Changing a nanobody against shikimate kinase

The target is shikimate kinase from an unclassified Flavobacterium: MKKIVLLGYMGCGKSTIAKSLSQKKQIPFIDLDEYIEEKAKLSVKAIFEQLGEIKFRKMEHEAFVELLQLNQSIIIGLGGGTPCYANNHELLKGENVEAIYLKASIATLFSRLSPNKSKRPLIAHMNDEQMKEFIAMHLFERSYFYNQATYVVSVDERTIEQTVVDIEAVLA

The starting nanobody, numbered sequentially along its chain: EVQLVESGGGLVQTGDSLRLSCAASGSISSIDVTAWFRQAPGKQRELVARVLSDGSTEYADFAKVRFTISRDTAKQTVYLQMSSLRPEDTAVYYCAVRYSAYPYWGQGTQVTVSS

All structures here are computer models, and the effects on binding are predicted from them, not measured.

Problem. The starting nanobody is the first template, the best design so far. Its CDR2 residue R50 hydrogen-bonds to the backbone of target E168 and L171, near the like-charged target K25. In CDR3, A101 forms a backbone hydrogen bond with target V152, and Y102 rests against that valine. What do R50Q, A101G and Y102F do together?

Solution. They are predicted to impair binding severely, and the variant finds no reliable pose. Glutamine may be too short to replace arginine's bonds, though any of the changes could contribute.

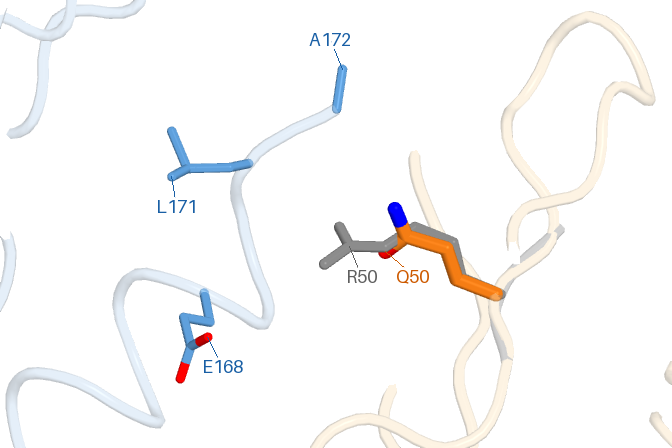
R50Q overlaid on the template's pose near target E168, L171 and A172, with the old side chain gray, the new orange and target residues blue. Throughout, dashed lines are the polar contacts of just the one model drawn; a bond that most other predictions lack is treated as absent in the text.

Problem. A101 and Y102 both meet target V152. What if A101G is paired with Y102R?

Solution. The result is a large predicted gain, and this variant becomes the template. G101 keeps the backbone bond, and R102 still packs on V152 despite the positive charge of nearby target K103. Glycine's flexibility and arginine's long hydrocarbon stem may help the loop settle, but the contacts hardly explain the gain.

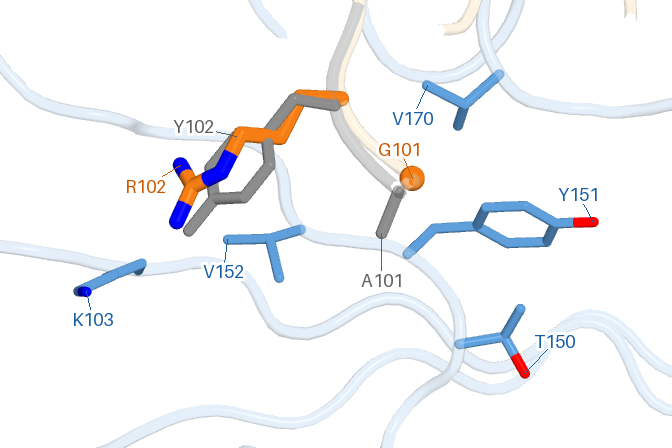
A101G and Y102R beside target K103, Y151 and V152.

Problem. R50 now bonds to the backbone of target L171, while A96 in CDR3 grazes target A169. How do R50P and A96Q fare?

Solution. Predicted binding falls sharply, with no dependable pose. Proline cannot donate a hydrogen bond and may distort the nanobody's strand, while glutamine may crowd its neighbors.

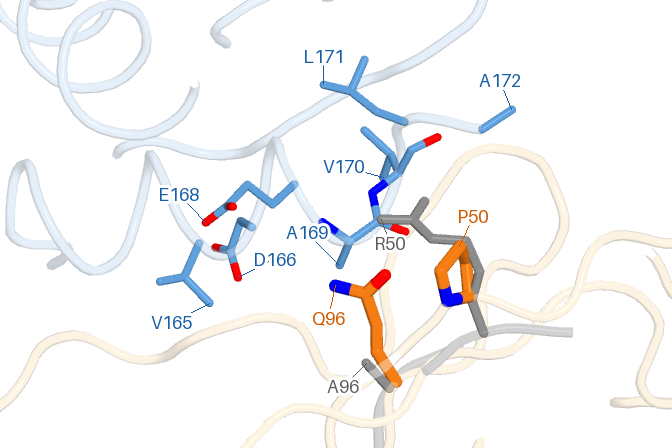
R50P and A96Q overlaid on the template's pose near target A169 and L171.

Problem. A96 lies at the edge of target A169, and G101 bonds to the backbone of target V152. What follows from A96G with G101S?

Solution. A large loss is predicted, and the binding pose is uncertain. Glycine could loosen the base of CDR3, or serine's hydroxyl could fit poorly beside the target strand.

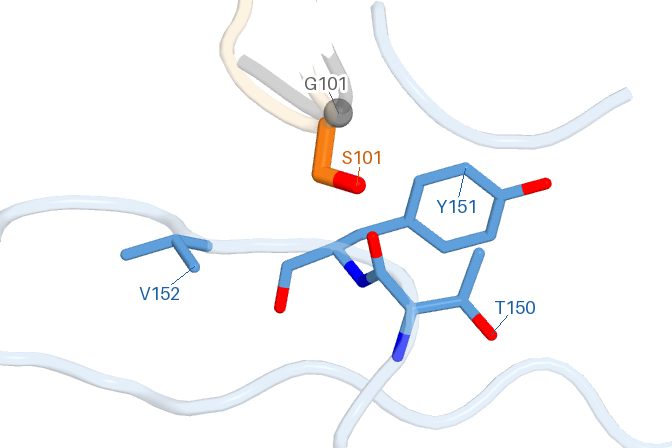
G101S overlaid on the template's pose near target T150, Y151 and V152.

Problem. R98 in CDR3 packs on target Y151 and V170, hydrogen-bonding to the tyrosine and to the valine's backbone. R50 bonds to target L171. What happens with R50V and R98L?

Solution. The pair is predicted to impair binding greatly and yields no convincing pose. Neither new side chain can donate hydrogen bonds, which probably matters beside exposed backbone oxygens.

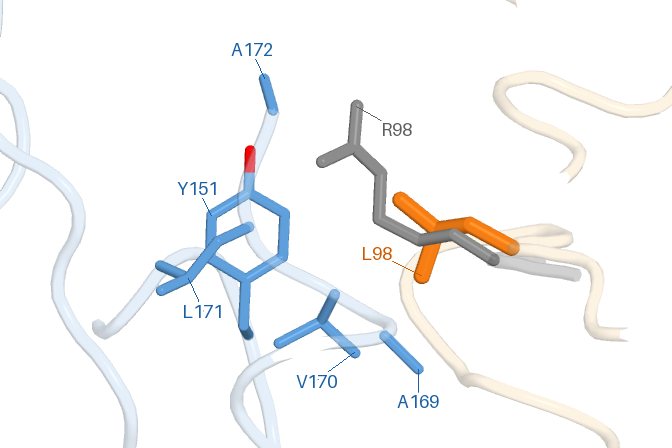
R98L overlaid on the template's pose near target Y151 and V170.

Problem. Neither V33 in CDR1 nor S100 in CDR3 touches the target consistently. What is the effect of V33M and S100L?

Solution. They are predicted to improve binding and join the template. M33 reaches the target's terminal A172, as does framework L47, while L100 makes no lasting contact. The added nonpolar packing may outweigh two lost hydrogen bonds, from R50 to target L171 and from R98 to target Y151.

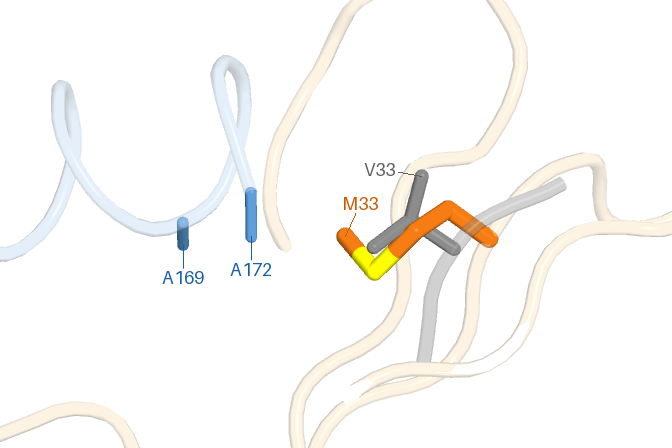
V33M near target A169 and A172.

Problem. L52 in CDR2 brushes target A172, and P103 in CDR3 sits against helix residues D166 and V170 of the target. How do L52V and P103V compare?

Solution. They bring a large predicted loss. V52 loses touch with the target, and V103 packs on D166 and A169 but leaves V170. Proline's ring may both fit this surface and brace the loop.

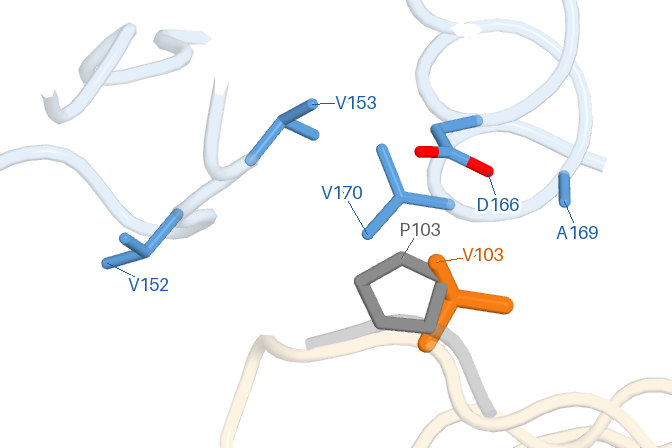
P103V beside target D166, A169 and V170.

Problem. S30 in CDR1 and Y99 in CDR3 have no regular target contacts, and L52 only skims target A172. What do S30G, L52K and Y99R do?

Solution. Predicted binding improves, making this variant the template. K52 still just reaches A172, G30 and R99 form no persistent contacts, and the nanobody's L47 leaves A172. These contacts do not explain the gain.

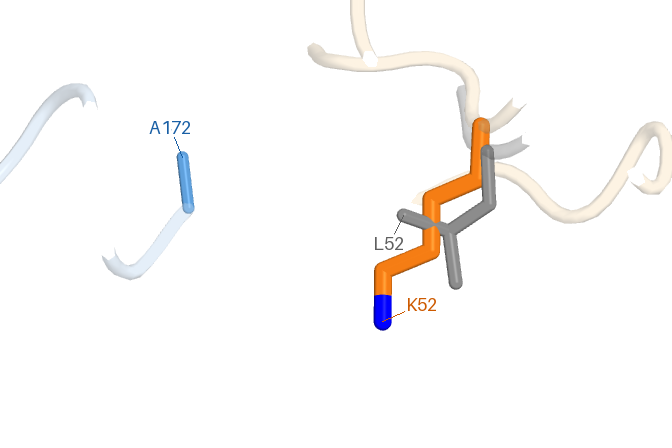
L52K near target A172.

Problem. R50 now packs on target A172, and R102 lies against target V152, near target K103. What comes of R50K with R102Y?

Solution. The variant is predicted to impair binding. K50 bonds to the backbone of target L171 and A172, R98 regains its bond to target Y151, and Y102 keeps the V152 contact without the charge repulsion. However, M33 loses A172. That packing, or arginine at 102, may be worth more than the added bonds.

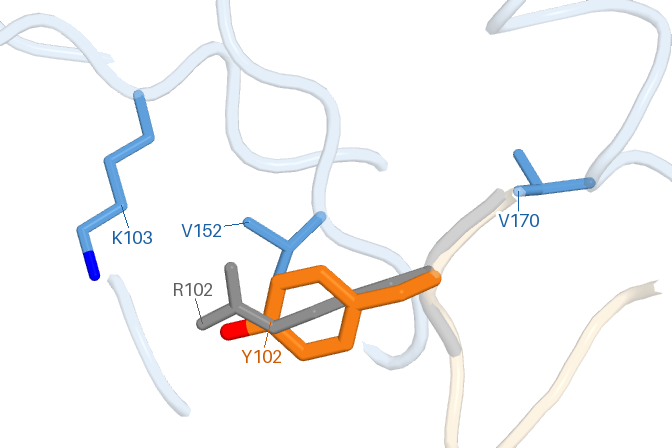
R102Y beside target K103, V152 and V170.

Problem. G101 pairs with the backbone of target V152, and P103 covers target D166 and V170. How does the template respond to G101N and P103N?

Solution. It suffers a large predicted loss, and no trustworthy pose emerges. Polar amides may be poor substitutes where a compact loop meets valines.

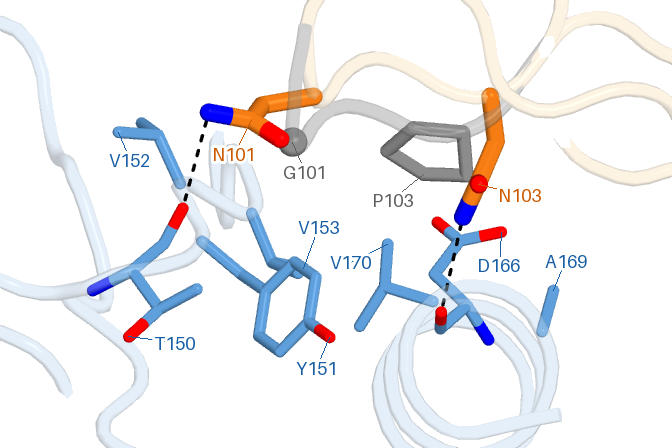
G101N and P103N near target V152, D166 and V170.

Problem. G101 and R102 meet target V152, and P103 meets the target helix. What about G101Y, R102G and P103I?

Solution. Together they are predicted to weaken binding greatly, leaving the pose unresolved. Adding bulk at 101, removing the side chain at 102 and replacing proline probably reshapes the loop.

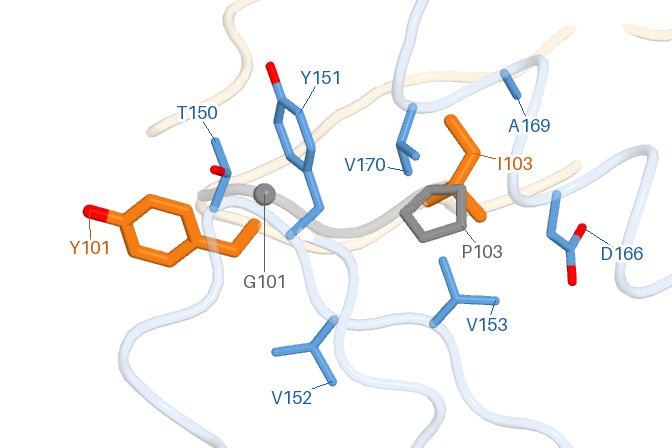
G101Y and P103I near target Y151, V152, D166 and V170.

Problem. R50 rests on target A172, and P103 on target D166 and V170. What do the nonpolar changes R50M and P103V produce?

Solution. The predicted loss is large, with no reliable placement. P103V also appeared in an earlier large loss, casting suspicion on valine, although R50M may contribute.

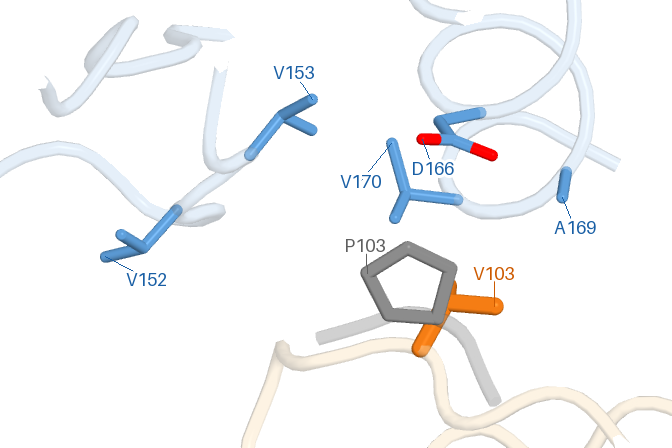
P103V near target D166, A169 and V170.

Problem. R98 packs on target Y151 and V170 and bonds to the latter's backbone, while G101 bonds to target V152. How do R98Y and G101Y fare?

Solution. Binding is predicted to be much weaker, and the variant has no settled pose. Two rigid rings may not fit beside Y151, and tyrosine is unlikely to reproduce arginine's backbone bond.

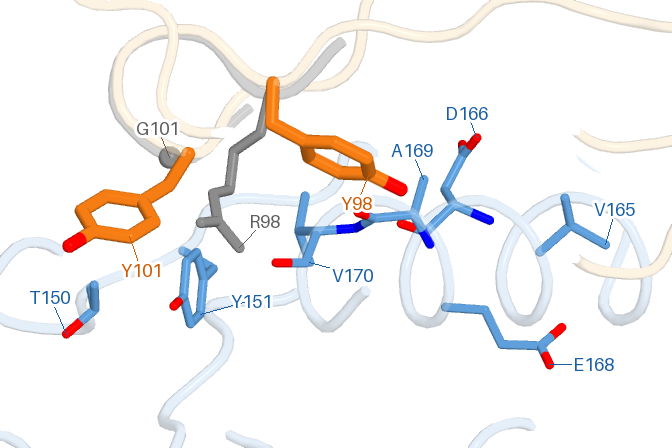
R98Y and G101Y overlaid on the template's pose near target Y151 and V170.

Problem. R98 and P103 both touch target V170. What happens with R98K and P103I?

Solution. A large predicted loss follows, without a credible pose. Lysine keeps the charge but lacks arginine's flat bonding group. Losing proline could also account for the result.

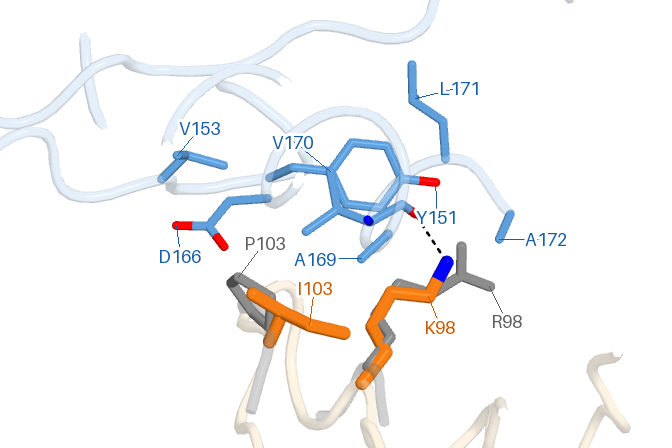
R98K and P103I near target Y151, D166 and V170.

Problem. M33 packs on target A172, L100 has no stable contact, and G101 bonds to target V152. What is the effect of M33L, L100R and G101A?

Solution. Predicted binding is essentially unchanged, so the template stays. L33 holds A172, R100 makes no steady contact, and A101 keeps the backbone bond while touching target Y151. L47 packs on A172, R50 bonds to its backbone, and R98 bonds to Y151. A methyl group apparently fits at 101, but extra contacts need not bring a gain.

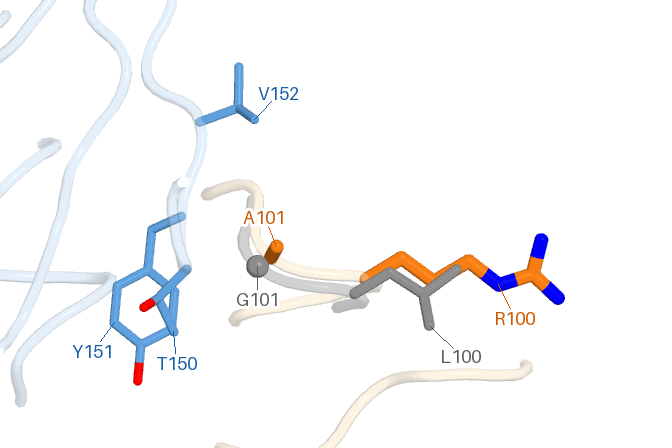
L100R and G101A near target T150, Y151 and V152.

Problem. G101 lies along target V152, and P103 against target D166 and V170. What do G101F and P103M do?

Solution. They are predicted to impair binding heavily, and no pose is well supported. Phenylalanine may obstruct the backbone pairing, while methionine lacks proline's rigidity.

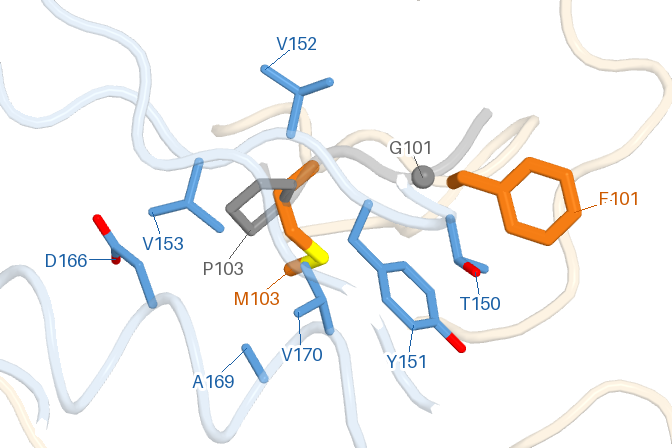
G101F and P103M near target Y151, V152, D166 and V170.

Problem. G101 bonds to target V152, and R102 packs on it near target K103. What if G101A and R102Y restore the starting pair?

Solution. The predicted loss is large. Both residues keep their V152 contacts, A101 touches target Y151, and R98 bonds to Y151, so the contacts offer little explanation. Alanine was tolerated in another variant, whereas both variants with R102Y lost ground, suggesting that arginine is preferred here.

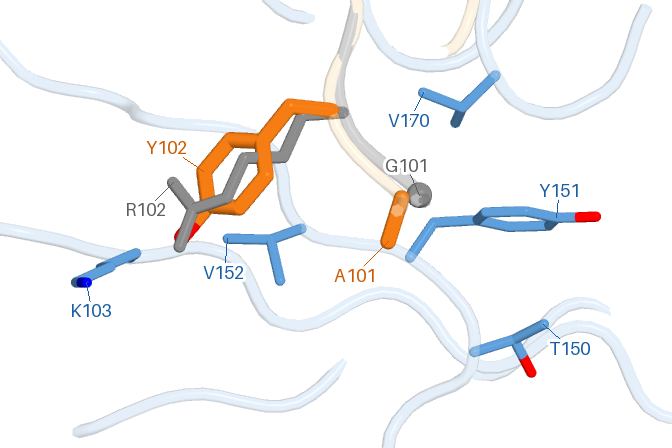
G101A and R102Y beside target K103, Y151 and V152.

The best design carries S30G, V33M, L52K, Y99R, S100L, A101G and Y102R, and has a confidently modelled interface and a large predicted gain over the start: EVQLVESGGGLVQTGDSLRLSCAASGSISGIDMTAWFRQAPGKQRELVARVKSDGSTEYADFAKVRFTISRDTAKQTVYLQMSSLRPEDTAVYYCAVRRLGRPYWGQGTQVTVSS

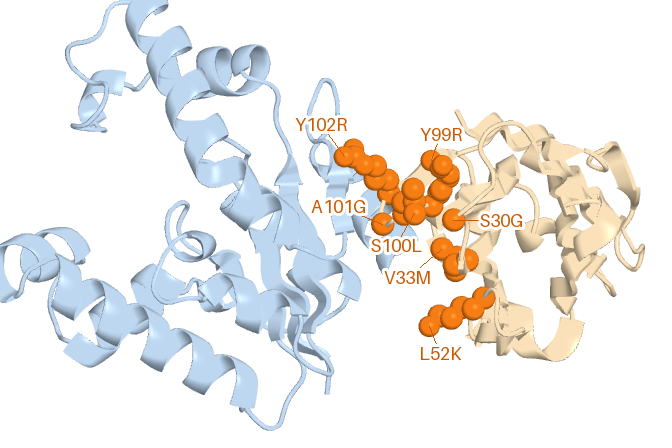
The final complex, with the target pale blue, the nanobody pale orange and changed side chains as orange spheres.

The predictions favor a binder that covers the target's C-terminal helix and pairs with its neighboring strand at V152. In CDR3, that means arginine at 98 against target Y151 and V170, glycine or alanine at 101, arginine at 102 despite target K103, and proline at 103 against target D166 and V170. Target A172 suits methionine or leucine at 33, alongside R50. The untested framework residues complete the interface: F37, R45 and W105 cover the helix, W105 bonds to target D166, and Q44 and R45 meet target K24.

The predictions argue against anything larger than alanine at 101, returning to tyrosine at 102, and replacing R50, A96, R98 or P103. Every variant combined changes, so these preferences are inferences about individual positions.